The target is a juvenile hormone acid O-methyltransferase-like protein from Musca.

Target sequence: MKGQFDHLLSFFCLQLIPNQRKAFQNIYSLLRPSGGNCLLTAFARSPYYDAYLHLSKTERWSSYMVDVEKYTCSWHYAYDPVGEVEEILGDCGFHDVHVQLRPTIYTYGSIEDFKKNMKAVSHYTHRIPAELQDEFMNNFAEAMIKAKPHFKFFNCVRQGAFNFPFEQLIIFARR

Starting binder: ESVTFRFDANSEVDTKPFTLAGRKWLLIVGVRQFRGMNYEVTQKLNEDDTLTVTIVYDDDREEVIVTITIN

Predicted complex (target, then binder):
């Protein structure tokens, strides 16, 4: 299916792929050579990563999380994630590159909804015995709350909503 | 319905191709090793020339991922 797509969309997926350069190369190859474009979003920095890194150092959870560093995206550690993405996109051959980093809060309708969504994308939770999974997700939510975001504001609304703060990469590029 | 690509040695990526407004689109839905559930992707071209993409998971959660302007 190389070179067949006029438009490629990706929302909050690329941070999960360890080899980011290869991922952008694959996106480039899928786009139509004469001006196919993409709109991509991802987490760059988030208490999400700090929470799992914290749990991975506890005696209770560390044995389930030995590979946590593999799934902590490099943008979380980057001093200039915008510049890194711009360089990779240029190396791939993209034009009209626009990359921005935006502090963002996504609001889940409840803490239970937040935990359900995070459990669905967790690399670790399925490894944990079923009777302990609720405790793990509760500890994850607590660690999220204790982790400090890179920007000034965040709220944990206790009744009816849960606020998830992160820095969002927003990427547009054209082949 | 959906197509899986391998983006590196350990990452399979689920995608949904679709045709809208005479153009071929590809939505990256997720990285397979992080998804343990089925999903359905819907897309709607709104009257104001915006595109809304929605993912529905098999626990009936619905998530509007994005509304974008088509030009």
């Amino acid at each position: 299916m190389k070179g067949q797509f006029d438009h490629l969309l990706s929302f909050f997926c690329l941070q999960l792929i360890p080899n980011q350069r290869k991922a952008f190369q694959n996106i480039y190859s899928l786009l139509r050579p004469s001006g196919g474009n993409c709109l991509l979003t991802a987490f760059a920095r988030s208490p999400y990563y700090d929470a799992y890194l914290h749990l991975s150092k506890t005696e209770r959870w560390s044995s389930y999380m030995v590979d946590v560093e593999k799934y902590t995206c490099s943008w979380h550690y980057a001093y200039d994630p915008v510049g890194e993405v711009e360089e990779i996109l240029g190396d791939c051959g993209f034009h009209d590159v626009h990359v921005q980093l935006r502090p963002t809060i996504y609001t889940y309708g409840s803490i239970e909804d937040f935990k359900k969504n995070m459990k669905a994308v967790s690399h670790y939770t399925h490894r944990i015995p079923a009777e302990l999974q609720d405790e793990f997700m509760n500890n994850f939510a607590e660690a999220m709350i204790k982790a400090k975001p890179h920007f000034k504001f965040f709220n944990c609304v206790r009744q009816g909503a849960f606020n998830f703060p992160f820095e969002q990469l927003i990427i547009f590029a054209r082949r | 319905e959906s197509v899986t690509f391998r983006f590196d040695a350990n990452s399979e990526v689920d995608t949904k191709p679709f045709t809208l407004a005479g153009r071929k689109w590809l939505l990256i839905v997720g990285v397979r090793q992080f998804r343990g559930m089925n999903y359905e992707v819907t897309q709607k071209l709104n009257e104001d020339d915006t595109l809304t993409v929605t993912i529905v998971y098999d626990d009936d959660r619905e998530e509007v991922i994005v509304t974008i302007t088509i030009n």

All structures and outcomes here are computed predictions, not experimental measurements.

## Design 1

Problem: How does Trp25→Glu stack up on predicted binding against the baseline, the best design so far?

Solution: Far behind it. Binder Trp25, on the third strand, lies against target His7 and Leu9, whereas the Glu variant yields no reliable pose. A small, charged side chain is probably a poor substitute for a broad ring covering leucine.

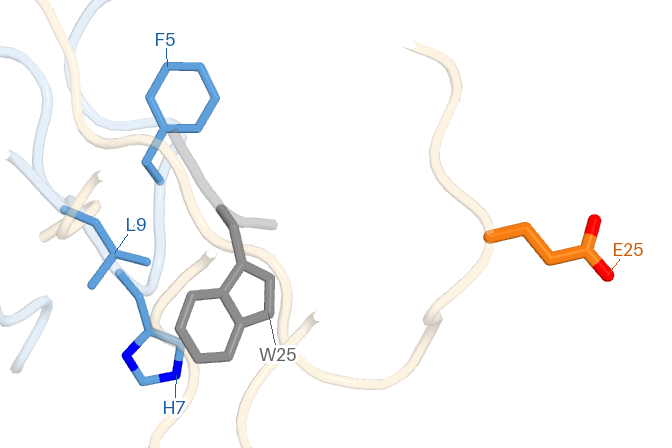
Trp25→Glu laid onto the earlier pose, with the old side chain gray, the new one orange, and target Phe5, His7 and Leu9 blue. Throughout, dashed lines are the polar contacts of just the one model drawn; only those that persist from model to model count as bonds in the text.

## Design 2

Problem: Sort Lys24→Gln into one of three predicted bins: stronger binder, weaker binder, or no change.

Solution: No change. On the third strand, both residues touch target Phe5 and form backbone hydrogen bonds with target Asp6 and His7, so the positive charge seems dispensable. Binder Ile68 loses target Leu9 without evident cost.

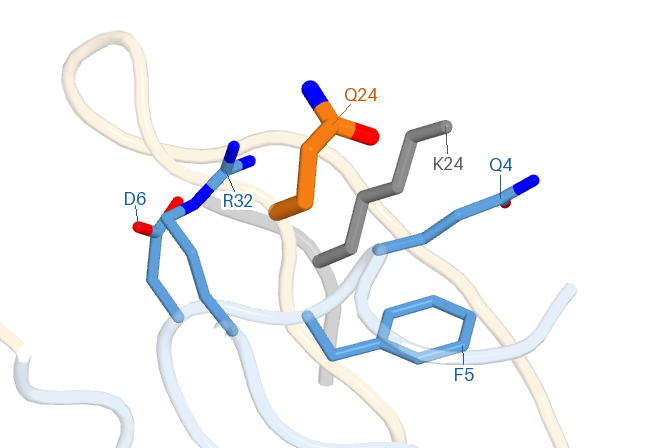
Lys24→Gln with target Gln4, Phe5, Asp6 and Arg32.

## Design 3

Problem: Is this binder improved by Leu27→His?

Solution: It appears not; predicted binding worsens. Binder Leu27, also on the third strand, rests on target Leu9 and Phe11. With His, the complex cannot be modelled confidently. A polar ring likely suits these greasy neighbours poorly.

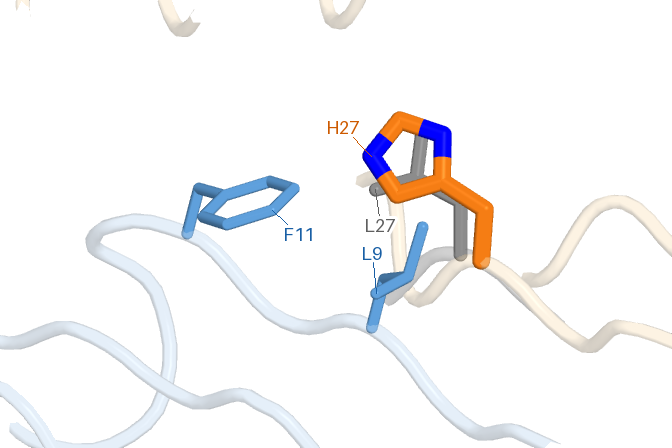
Leu27→His with target Leu9 and Phe11.

## Design 4

Problem: How does Leu27→Met compare with the baseline?

Solution: Roughly level in predicted binding. Met keeps target Leu9 but lets go of Phe11, while binder Phe34 picks up target Ser122. Staying hydrophobic may be why it is tolerated in this design.

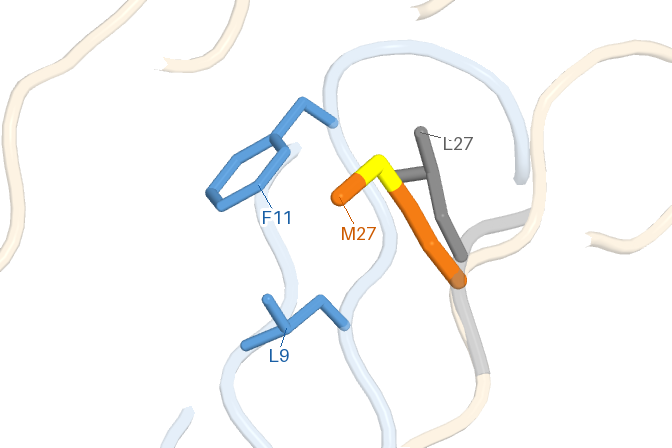
Leu27→Met with target Leu9 and Phe11.

## Design 5

Problem: Does Val3→Tyr predict a stronger binder, a weaker binder, or no change?

Solution: No change. Binder Val3, on the first strand, touches target Met1, while Tyr finds no lasting partner. This contact at the end of the target chain seems to matter little.

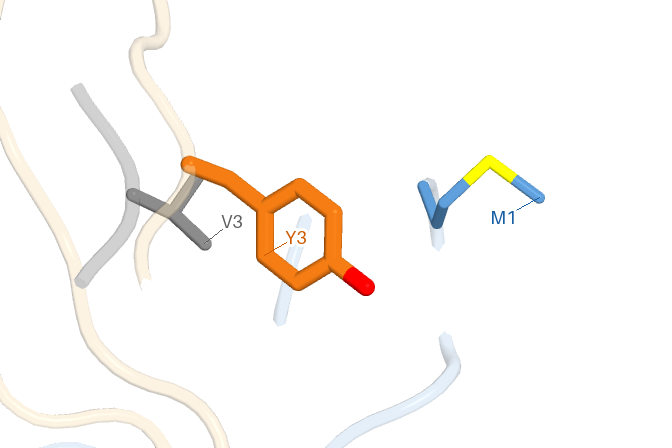
Val3→Tyr with target Met1.

## Design 6

Problem: Does Arg23→Gln improve the binder?

Solution: It appears not; predicted binding holds steady. On the third strand, Gln reproduces Arg's packing against target Asp6 and His7 and its hydrogen bond to His7. A neutral polar side chain apparently suffices, even beside an acid.

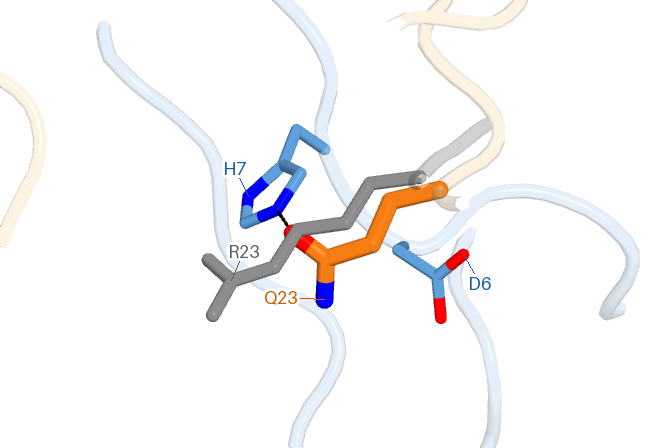
Arg23→Gln with target Asp6 and His7.

## Design 7

Problem: Where does Lys24→Thr stand against the baseline?

Solution: Behind it in predicted binding. Thr retains the contact with target Phe5 and the backbone bonds to Asp6 and His7. Binder Val3 loses target Met1, but that was harmless in design 5, so the contacts leave the drop unexplained.

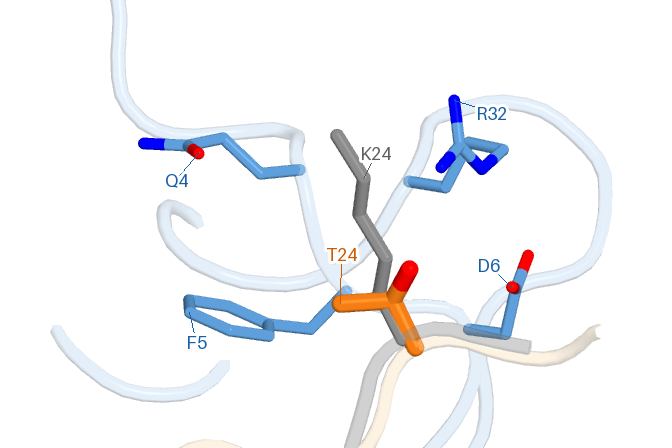
Lys24→Thr with target Gln4, Phe5, Asp6 and Arg32.

## Design 8

Problem: Which bin fits Ser11→Glu: stronger, weaker, or no change?

Solution: A weaker predicted binder. Ser11, in a binder loop, sits against target Ile17; Glu merely grazes target Tyr71. Binder Phe7 and Asp8 lose hydrogen bonds to target Asn26 and Asn19, and binder Phe5 leaves target Leu30. New contacts from binder Arg32 and Gln33 to target His123 and Val121 apparently do not compensate.

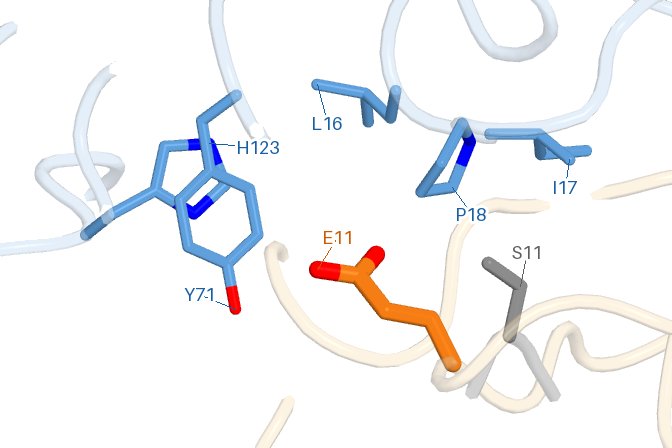
Ser11→Glu with target Leu16, Ile17, Pro18, Tyr71 and His123.

## Design 9

Problem: Is the binder improved by Ser11→Thr?

Solution: It appears not; modelled binding declines. Thr still touches target Ile17, but binder Phe7 loses target Ile27 and binder Asp8 loses target Asn19. Both replacements for Ser11 break the hydrogen bond to Asn19, suggesting that extra bulk here unsettles the neighbouring residues.

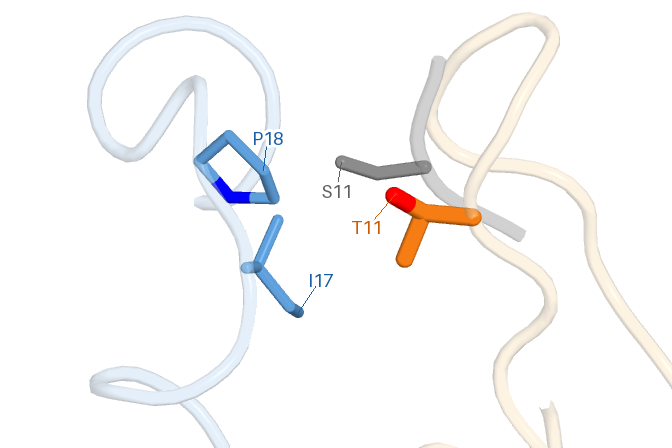
Ser11→Thr with target Ile17 and Pro18.

## Design 10

Problem: How does Glu62→Asp stack up against the baseline?

Solution: Ahead of it in predicted binding, so it becomes the baseline. Binder Glu62, on the sixth strand, has no consistent target contact, and Asp only brushes target Tyr106 and Asn117. The shorter acid may fit this edge better, though such faint contacts hardly explain the gain.

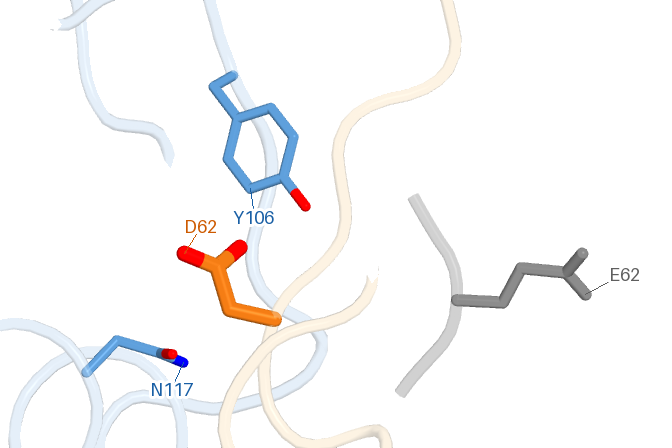
Glu62→Asp with target Tyr106 and Asn117, the old binder laid onto the new pose.

## Design 11

Problem: Sort Phe7→Gln: stronger binder, weaker binder, or no change?

Solution: A much weaker binder, by prediction. On the first strand, Phe7 nestles among target Ile17, Ala23, Asn26, Ile27 and Leu30, with a backbone hydrogen bond to Asn26. Gln keeps only Ile17 and Ala23, bonding to the latter's backbone, and binder Asp8 loses target Asn19. A polar amide probably cannot fill this largely hydrophobic patch as the ring does.

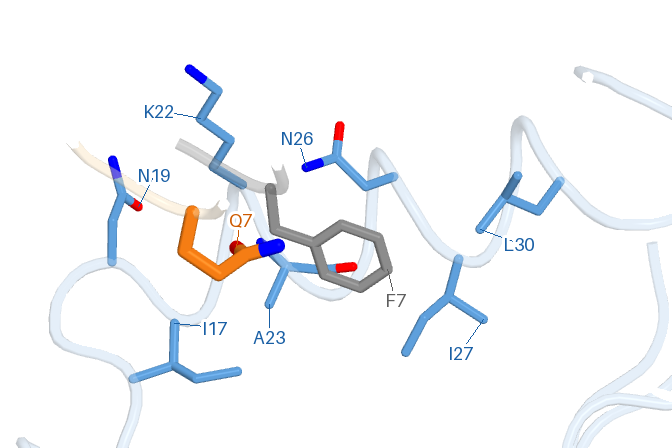
Phe7→Gln with target Ile17, Asn19, Lys22, Ala23, Asn26, Ile27 and Leu30.

## Design 12

Problem: With Asp62 in place, does Leu27→Met improve the binder?

Solution: It appears not; predicted binding worsens. Met touches target Leu9 and Phe11 just as Leu does, but binder Phe7 and Ser11 both lose target Ile17. The cost may lie in those distant losses. A change tolerated on one baseline need not be tolerated on another.

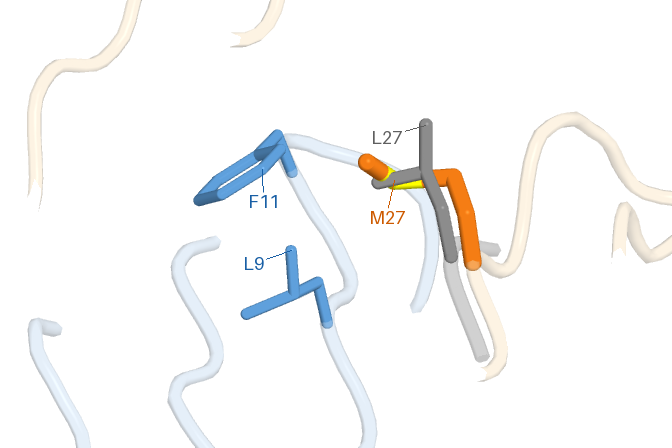
Leu27→Met with target Leu9 and Phe11.

## Design 13

Problem: How does the binder's Phe5→Gln variant fare against the baseline?

Solution: It falls behind in predicted binding. The first-strand ring leans on target Met1 and Leu30, which Gln scarcely reaches. Binder Val3 and Ser11 also lose their contacts, although binder Arg6 gains a backbone bond to target Asn26. Lost hydrophobic packing is the likely cost.

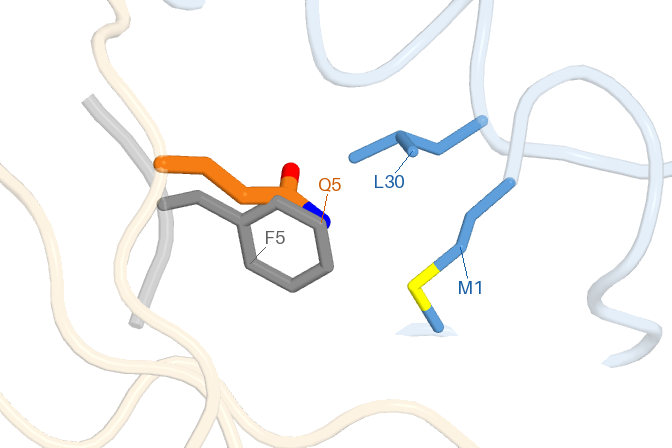
Phe5→Gln with target Met1 and Leu30.

## Design 14

Problem: Is Val66→Tyr stronger, weaker, or no different?

Solution: Weaker, as modelled. Binder Val66, on the sixth strand, contacts target Phe11. Tyr adds target Phe12, while binder Asp8 loses target Lys22. The larger ring may sit awkwardly, but the contacts give no clear cause.

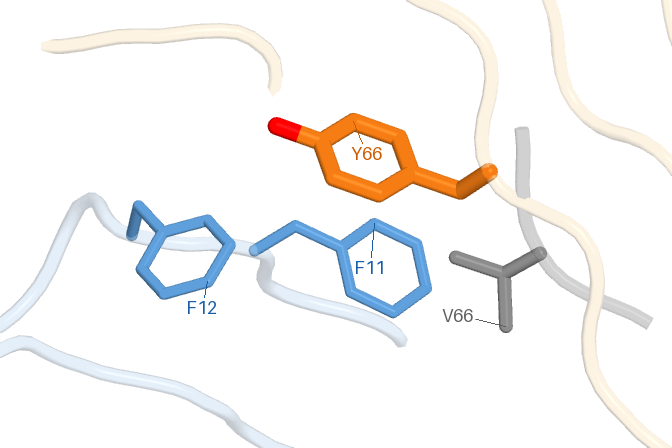
Val66→Tyr with target Phe11 and Phe12.

## Design 15

Problem: Is this binder improved by Ile28→Val?

Solution: It appears so; predicted binding rises greatly, making this the baseline, with Asp62 retained. On the third strand, Ile28 touches target Leu8, Ser10, Cys13 and Ile27 and bonds to the backbone of target Leu9. Val gives up Leu8 and Ile27, keeps the rest, and adds a backbone bond to target Phe11.

The pose shifts: binder Gly30 also pairs with target Phe11, binder Arg32 bonds to the backbone of target Val121, and binder Val3 and Phe5 lose their contacts. Removing one methyl group plausibly lets the two strands zip together further.

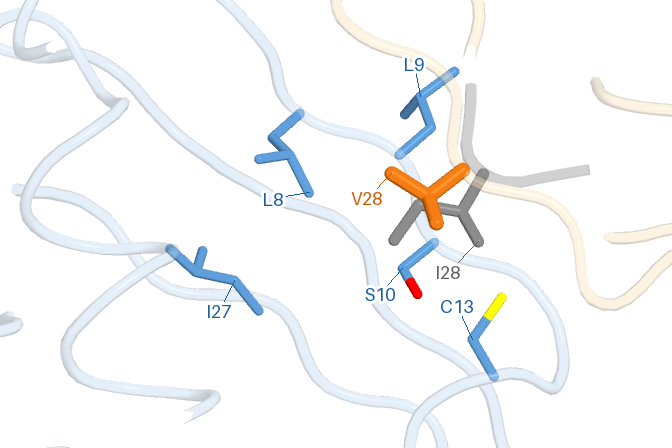
Ile28→Val with target Leu8, Leu9, Ser10, Cys13 and Ile27.

## Design 16

Problem: How does Lys44→Trp measure up to the baseline?

Solution: Roughly level in predicted binding. Either side chain, on the fourth strand, only skims target Phe172, so the ring seems to have little to grip. Binder Asn38 gains a backbone bond to target Tyr106, while binder Gln43 and Leu45 lose links to target Phe172 and Arg174. The change is not kept.

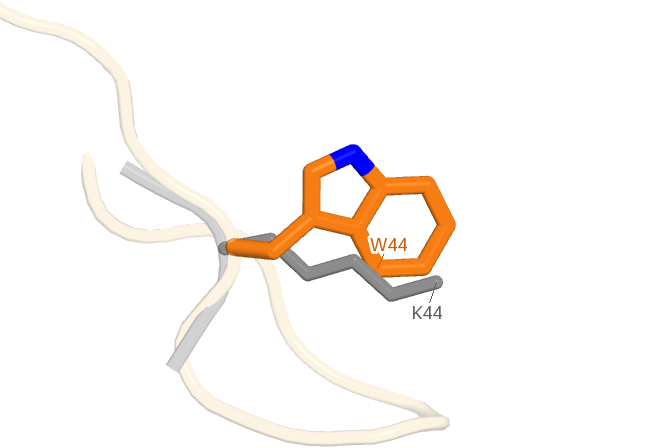
Lys44→Trp, with no target residue close enough to be drawn.

## What the target wants

The best design is design 15, which carries Ile28→Val and Glu62→Asp and is predicted to bind far better than the starting binder.

Final binder: ESVTFRFDANSEVDTKPFTLAGRKWLLVVGVRQFRGMNYEVTQKLNEDDTLTVTIVYDDDRDEVIVTITIN

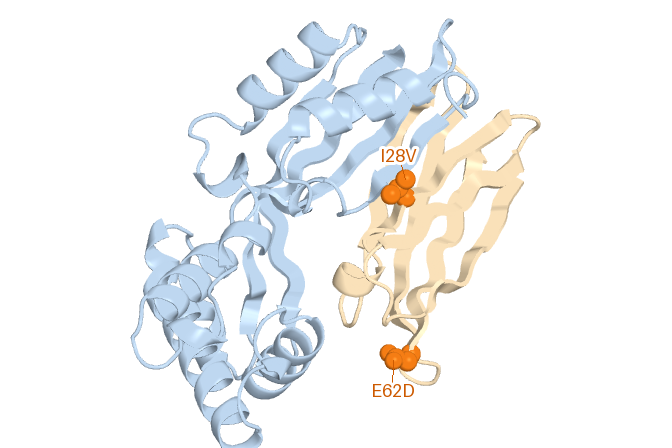
The final complex, with the target pale blue, the binder pale orange, and side chains that differ from the start as orange spheres.

The predictions favor a binder strand paired with the target's backbone from Asp6 to Phe11, through binder Lys24, Leu26, Val28 and Gly30. Along it, they favor aromatic Trp at 25, hydrophobic Leu at 27, and Val over Ile at 28. Positions 23 and 24 each accept neutral Gln, and Asp is preferred to Glu at 62.

In the final model, binder Phe34, Val41, Leu51, Val53, Ile55 and Ile68 help cover target Leu9, Phe11 and Phe12. Binder Arg32 hydrogen-bonds to target Val121 and Ser122, binder Tyr39 to target Thr41 and Gln168, and binder Asn46 to target Arg174. None of these binder positions was varied.

The predictions disfavor Glu at 25, His at 27, Thr at 24 and Tyr at 66, and Met at 27 is at best neutral. They also favor Phe at 5 and 7 and small Ser at 11, though those three no longer make steady target contacts in the final pose. All of these substitutions were assessed before the pose shifted, so their effects may differ afterward.